# Minibinder design review: a bacterial cupin 2 domain-containing protein

Target sequence: MRIGHLLEHAGNSEGESFQALVDRPGVRVERIVSSGMCPSPAGFWYEQAEAEWVMVVSGEARLRFQDGERVVHLRPGEWVDIAPGEKHRVDWTLPEGVTVWLAVFYA

Starting binder: PSIYRIINKHKSLMKEYGITNIKMVMEMYVKVAEERGESTSEEHSDEIMEEALERVAELVKKENQ

A model of the two together, with the target as the first chain:
Amino acid sequence: MRIGHLLEHAGNSEGESFQALVDRPGVRVERIVSSGMCPSPAGFWYEQAEAEWVMVVSGEARLRFQDGERVVHLRPGEWVDIAPGEKHRVDWTLPEGVTVWLAVFYA
Amino acid sequence: PSIYRIINKHKSLMKEYGITNIKMVMEMYVKVAEERGESTSEEHSDEIMEEALERVAELVKKENQ
């Protein structure tokens, strides 16, 4: 048994950090911490074969989807379910403090 | 789903080259991906980032001359 807390030890390092909480066939669960503002550059699109369900636990973030240039703004407790192959990027995260995300990658 | 997954894998090489400007690295990464006709996703990211860092290192070296 492992016990943890998503908001503990969310330390201030530059950029983003990624911590695997669960890594098993068919599912991966990660804590993501964005230290201050962590935008992706124009022209960058992330695409993956796995579906991704992602929630902002603390802080605030904005995702941009290539299809239609749609913007999704996420506050604590808000989530988005990203389909396999759906191109997206992190557009903005809260400049002051940290943004903590819980991400579930699944087939 | 972030360019930082890719950057973080190459932090040692960035330090070896003396590269501190993350924005410059990100912009070069996109440029190299476009020149190769490849996705910016993680599939080819090691090759794209390695070339991007070599180019940034050359620019920094040139600037310091």

All structures and binding verdicts here come from computation, not experiment.

## Helix 1 and the loop after helix 2

Round 1 puts methionine in place of the binder's Arg5, glutamate in place of Met26, isoleucine in place of Val30 and glutamine in place of Glu42. Arg5 salt-bridges target Glu30 beside Phe18; the others meet the target's Pro41-to-Tyr46 stretch. The variant is a far poorer predicted binder, with no reliable placement. Losing the salt bridge may contribute.

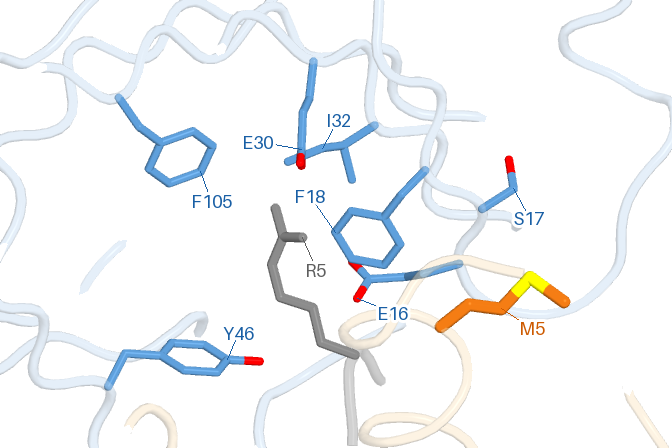
Methionine in place of Arg5 near target Phe18 and Glu30, with the old side chain gray, the new orange and target residues blue. The close-ups each come from a single predicted structure, whose polar contacts are dashed; only those that persist from model to model count as bonds in the text.

Round 2 tries tyrosine in place of Ile22, which has no steady partner, and leucine in place of Thr40, which touches target Phe44 and hydrogen-bonds to the Trp45 backbone. A poorer predicted binder results, its position uncertain. Leucine's lack of a hydroxyl could matter.

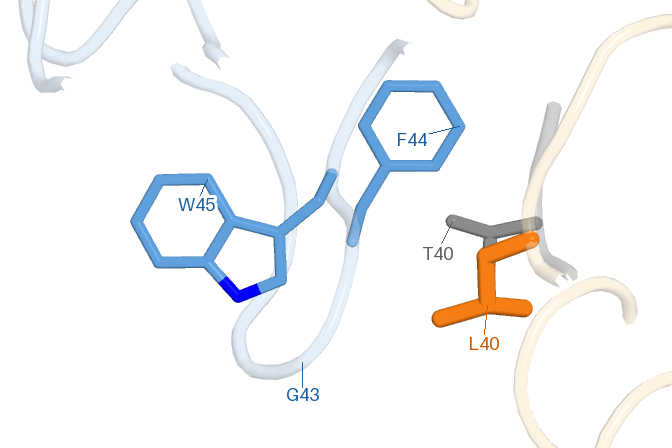
Leucine in place of Thr40, by target Phe44 and Trp45.

Round 3 brings threonine in place of Ile22 and tryptophan in place of Tyr4, which lies against target Gly15, Glu16, Phe18 and Cys38. This is a better predicted binder and becomes the current lead. Trp4 trades Cys38 for target Glu14, to which Thr22 hydrogen-bonds, so together they may secure that loop.

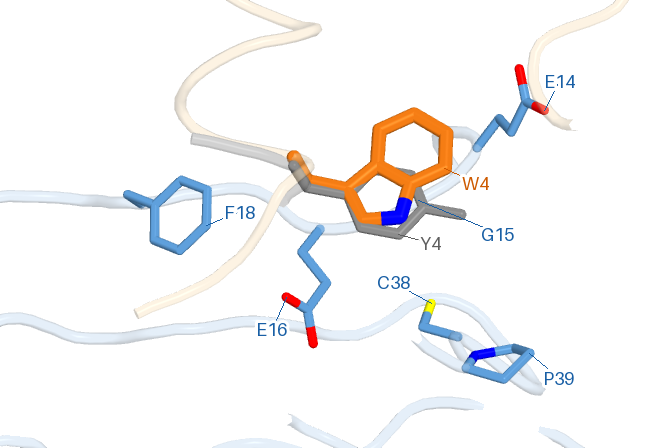
Tryptophan in place of Tyr4, among target Glu14, Gly15, Glu16 and Phe18.

## The N-terminus and its surroundings

Round 4 has phenylalanine in place of Pro1, which contacts target Tyr46, Glu52 and His88, and arginine in place of Lys11, which grazes target Glu14. As a predicted binder it is about level with the current lead, and neither change is kept. Phe1 reaches target Glu16, Phe18, Ile32, Val90 and Trp101, and Arg11 salt-bridges Glu14. These gains may merely offset proline's lost contacts.

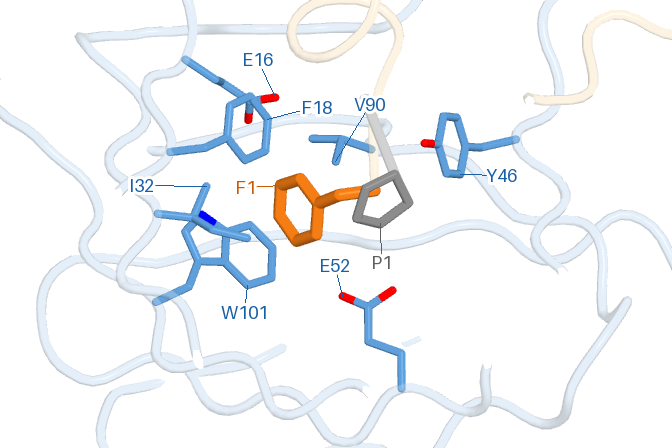
Phenylalanine in place of Pro1, with target Phe18, Ile32, Val90 and Trp101.

Round 5 combines glutamate in place of Arg5, serine in place of Asn8, histidine in place of Thr22 and lysine in place of Glu42. The originals bond to target Glu30, the Glu16 backbone, Glu14 and Tyr46, respectively. It is a much poorer predicted binder, without a dependable pose. Repulsion between the new Glu5 and target Glu30 is one plausible cause.

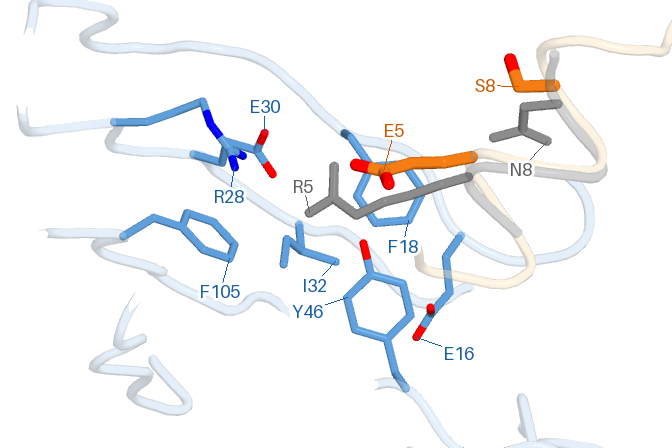
Glutamate in place of Arg5 and serine in place of Asn8, laid onto the earlier pose near target Glu16 and Glu30.

Round 6 sets asparagine in place of Ser2, lysine in place of Arg5, phenylalanine in place of Tyr29 and leucine in place of Glu42. Their main target partners are Glu16, Glu30, Phe44 and Tyr46, in that order. The outcome is a poorer predicted binder, although Lys5 keeps the salt bridge and Asn2 adds hydrogen bonds. Leu42 loses the hydrogen bond to target Tyr46 and Pro1 leaves target His88; either might explain the decline.

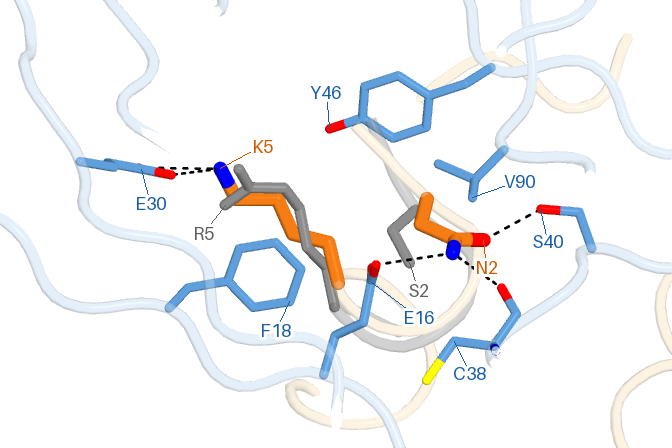
Asparagine in place of Ser2 and lysine in place of Arg5, near target Glu16, Phe18 and Glu30.

Round 7 returns to phenylalanine in place of Pro1, with glutamine in place of Met26, which touches target Pro41. Away from the interface come glutamate in place of Lys31 and alanine in place of Glu63. The combination is a better predicted binder, and the current lead takes all four changes. Phe1 occupies the same largely hydrophobic patch as before, with a backbone hydrogen bond to target Gln48. Gln26 retains Pro41, and Glu42 gains a backbone bond to target Glu47. Burying the ring probably helps, but round 4 cautions against crediting it alone.

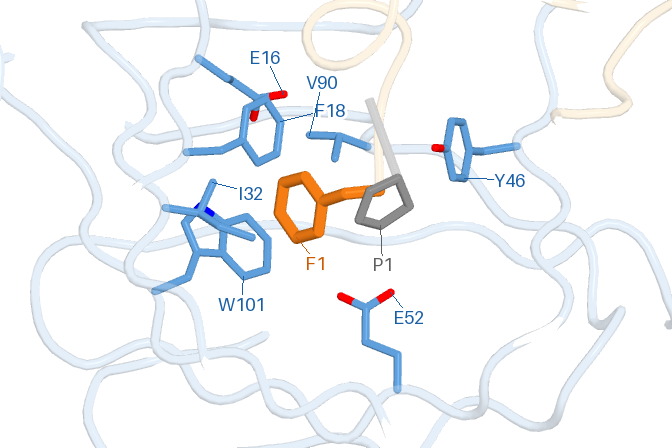
Phenylalanine in place of Pro1, beside target Phe18, Ile32 and Trp101.

## The target's Glu14 and Trp45 loops

Round 8 uses tyrosine in place of Trp4, which covers target Glu14, Gly15, Glu16 and Phe18, and glycine in place of Thr40, the partner of target Phe44 and Trp45. This makes a far poorer predicted binder. Both Tyr4 and Thr22 are out of contact with Glu14, while Gly40 only brushes the target and loses the Trp45 hydrogen bond. Two separate footholds seem to weaken together.

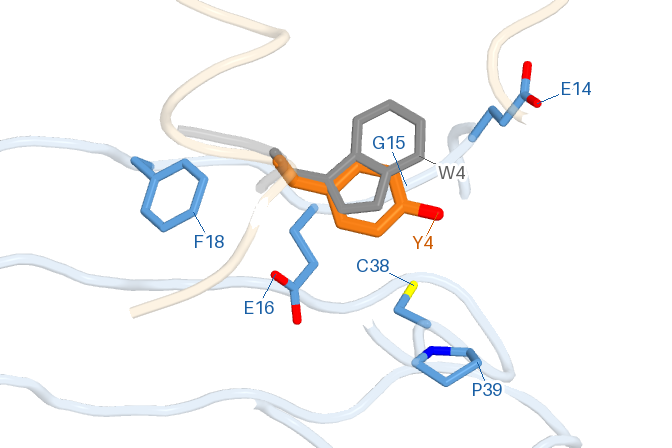
Tyrosine in place of Trp4, near target Glu14, Glu16 and Phe18.

Round 9 tests glycine in place of Ser41, which scarcely reaches target Glu47. The change yields a better predicted binder and passes into the current lead. Gly41 forms a backbone-to-backbone hydrogen bond with target Trp45, probably because glycine's flexibility lets the loop approach more closely.

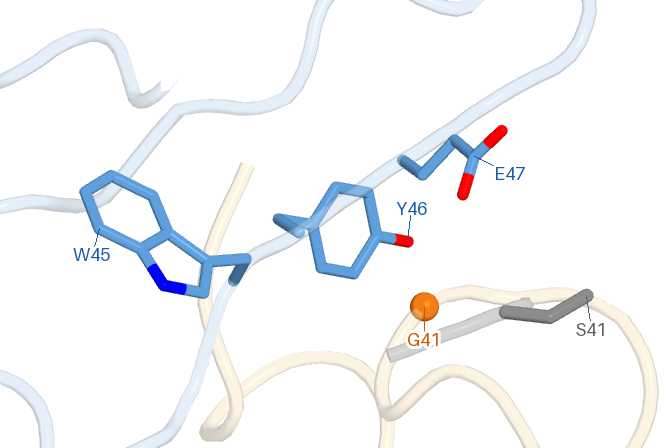
Glycine in place of Ser41, alongside target Trp45, Tyr46 and Glu47.

## Helices 1 and 2 and their flanking loops

Round 10 introduces tryptophan in place of Ser2, which hydrogen-bonds to target Glu16, and lysine in place of Ile3, which rests against target Pro41 and Phe44. The pair gives a far poorer predicted binder that cannot be placed with confidence. Crowding at position 2 and charge at a nonpolar contact are both possible reasons.

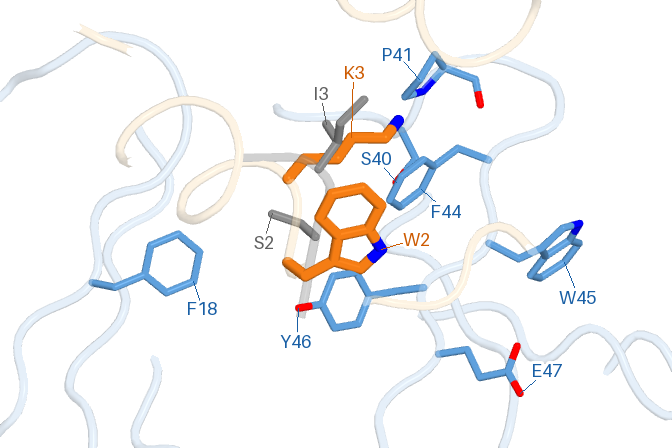
Tryptophan in place of Ser2 and lysine in place of Ile3, laid onto the earlier pose by target Phe18, Pro41 and Phe44.

In round 11, aspartate stands in place of Asn8, which bonds to the target Glu16 backbone, and arginine in place of Tyr29, which leans on target Phe44. Again the variant is a much poorer predicted binder with an unresolved pose. Aspartate lacks asparagine's hydrogen-bond donor, and arginine removes an aromatic contact; either could be responsible.

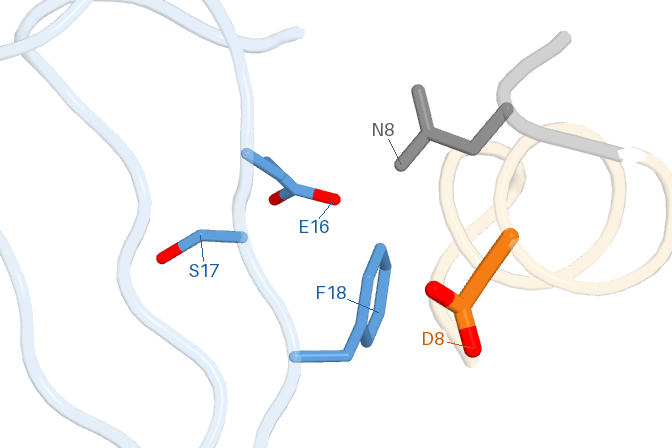
Aspartate in place of Asn8, near target Glu16, Ser17 and Phe18.

Round 12 puts glutamate in place of Lys23 and aspartate in place of Glu35, helix 2 residues without steady target contacts. It is neither a better nor a poorer predicted binder, and the current lead stands. The replacements also stay clear of the target, which likely explains this.

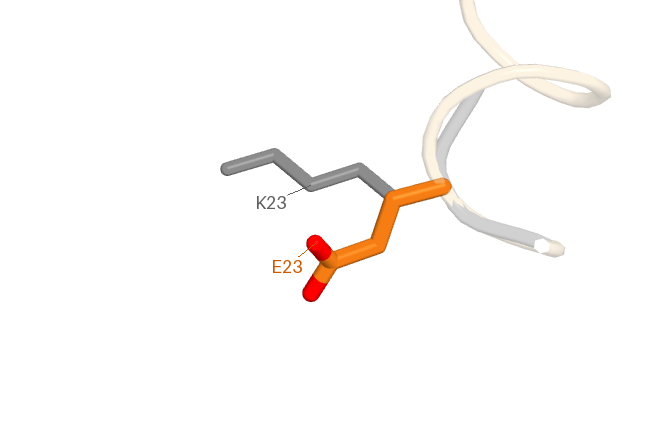
Glutamate in place of Lys23, with no target residue close enough to draw.

Round 13 carries tyrosine in place of Phe1, glycine in place of Asn8, arginine in place of Gln26 and serine in place of Thr40. The originals meet the target's hydrophobic patch, Glu16, Pro41 and the Phe44–Trp45 pair, respectively. The design is a far poorer predicted binder, and its placement is unreliable. A hydroxyl may suit the patch badly, while glycine removes a hydrogen bond and can loosen helix 1.

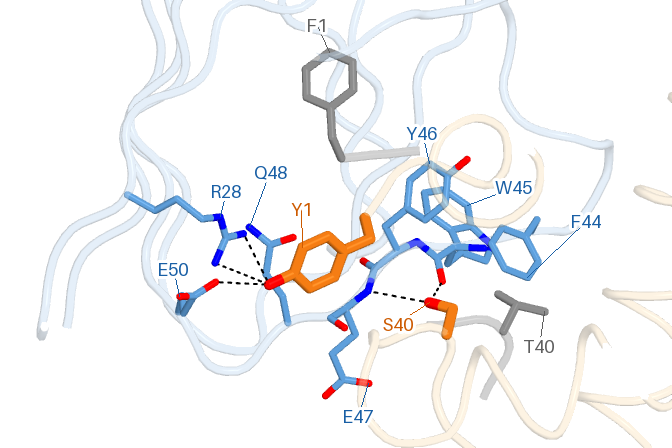
Tyrosine in place of Phe1 and serine in place of Thr40, with target Phe44, Trp45 and Gln48.

Round 14 tries glutamine in place of Glu34, which has no lasting target partner. An essentially equal predicted binder results and is not carried forward. Gln34 finds no partner either, so this charge appears unimportant.

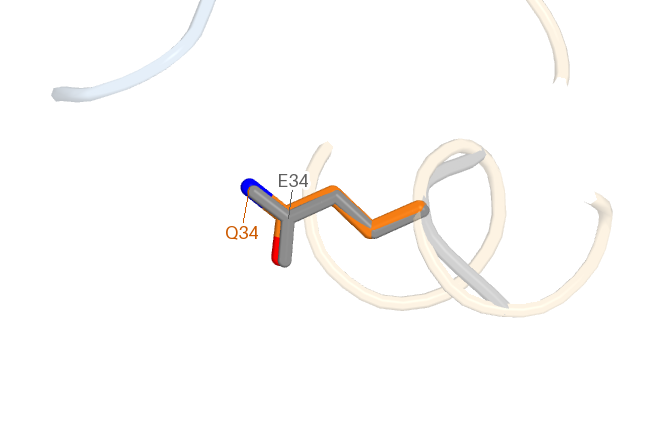
Glutamine in place of Glu34, with no target residue in drawing range.

Round 15 has tryptophan in place of Phe1, asparagine in place of Trp4, tyrosine in place of Thr22 and histidine in place of Gly41. The originals engage the target's hydrophobic patch, Glu14 loop and Trp45 backbone. A far poorer predicted binder emerges, with no trustworthy pose. Asparagine offers much less surface and the other three add bulk, but their effects cannot be separated.

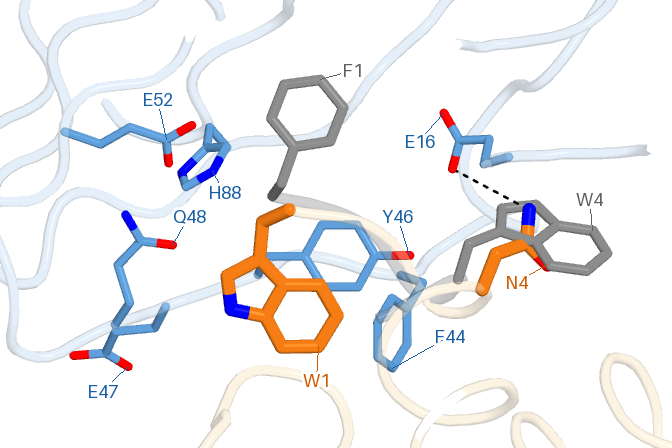
Tryptophan in place of Phe1 and asparagine in place of Trp4, with target Glu16, Tyr46 and His88.

Round 16 combines arginine in place of Gln26, isoleucine in place of Val30, aspartate in place of Ser39 and phenylalanine in place of Glu42. The first two originals touch target Pro41, and the other two hydrogen-bond to target Glu47. This too is a much poorer predicted binder whose position is in doubt. Asp39 could repel Glu47, and the larger helix 2 side chains could crowd the target loop.

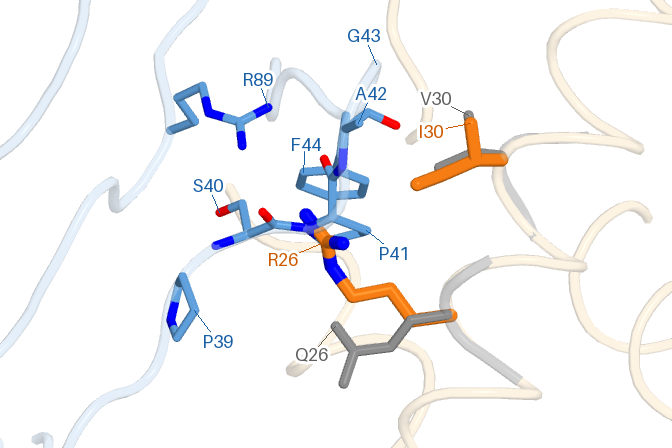
Isoleucine in place of Val30 and arginine in place of Gln26, laid onto the earlier pose near target Pro41 and Phe44.

## Helix 1 against the target's loops and strands

Round 17 tests only tyrosine in place of Trp4, whose ring extends to target Glu14. It is a poorer predicted binder. Tyr4 keeps target Gly15, Glu16 and Phe18 but misses Glu14, and Thr22 loses its hydrogen bond there, suggesting that the larger ring holds this loop in position. Round 8's steeper fall hints that Thr40 matters too.

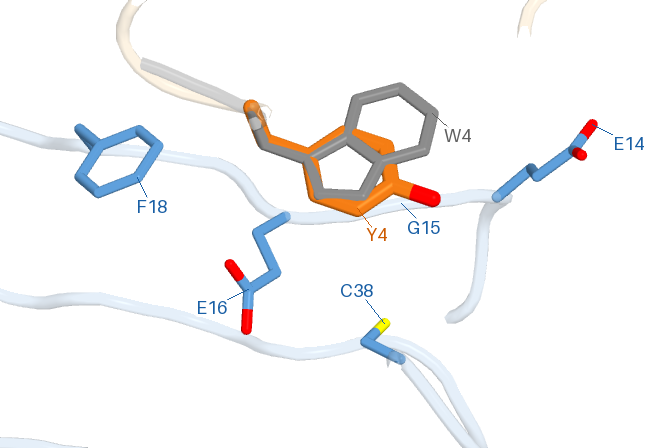
Tyrosine in place of Trp4, by target Glu14, Gly15 and Phe18.

Round 18 takes arginine in place of Lys11, which now has no steady contact. The variant is a comparable predicted binder, so the current lead stays. Arg11 salt-bridges target Glu14, as in round 4, but the pair may be too exposed to water to add much.

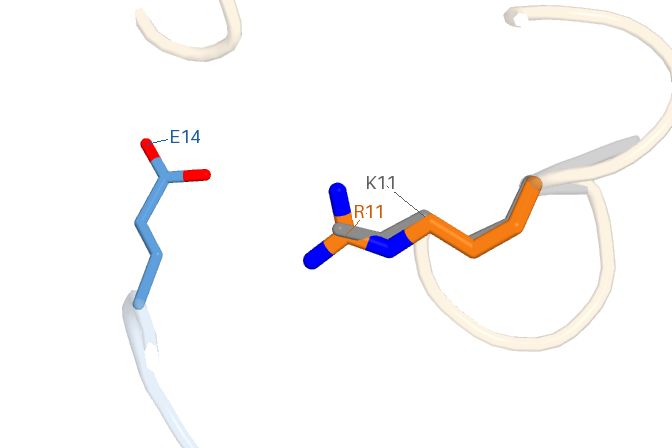
Arginine in place of Lys11, next to target Glu14.

Round 19 brings valine in place of Ile3, methionine in place of Arg5, isoleucine in place of Gln26 and phenylalanine in place of Tyr29. Arg5 pairs with target Glu30, and the rest line target Pro41 and Phe44. The result is a far poorer predicted binder with no settled pose. As in round 1, methionine cannot form the salt bridge, though other changes may share the blame.

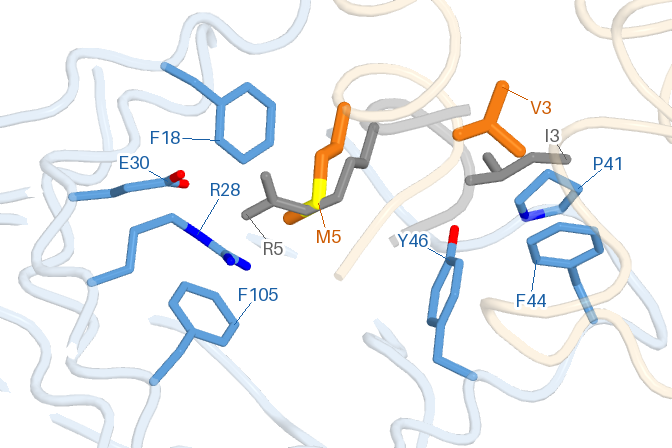
Methionine in place of Arg5 and valine in place of Ile3, with target Glu30, Pro41 and Phe44.

## What the target wants

The best design is that of round 9, carrying Phe1, Trp4, Thr22, Gln26, Glu31, Gly41 and Ala63. It is a far better predicted binder than the start, with a confidently modelled interface.

Final binder: FSIWRIINKHKSLMKEYGITNTKMVQEMYVEVAEERGESTGEEHSDEIMEEALERVAELVKKANQ

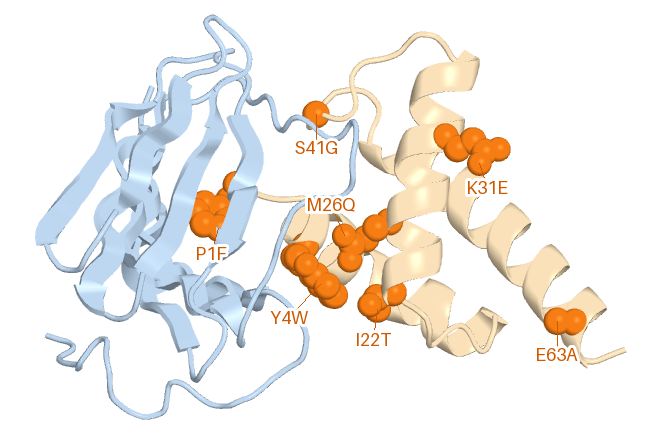
The whole final complex, target pale blue and binder pale orange, with side chains that differ from the start as orange spheres.

The predictions favor tryptophan at binder position 4 over the target's Glu14 loop, supported by a hydrogen bond from Thr22, and glycine at 41 for backbone pairing with target Trp45. Only Trp4 and Gly41 are backed by single-change comparisons.

Less directly, they favor phenylalanine at 1 among target Phe18, Ile32, Val90 and Trp101, and arginine at 5 opposite target Glu30. The binder's Ile3, Ile6, Tyr29 and Val30 supply nonpolar surface around target Phe44. Its small polar Ser2 and Asn8 bond to target Glu16, Ser39 to Glu47, and Thr40 to the Trp45 backbone.

The predictions argue against losing the positive charge at binder position 5, shrinking Trp4, adding charge beside target Pro41 and Phe44, or stripping those hydrogen bonds, though most of this evidence comes from combined changes. The changes tried at binder positions 11, 23, 34 and 35 offer little predicted gain.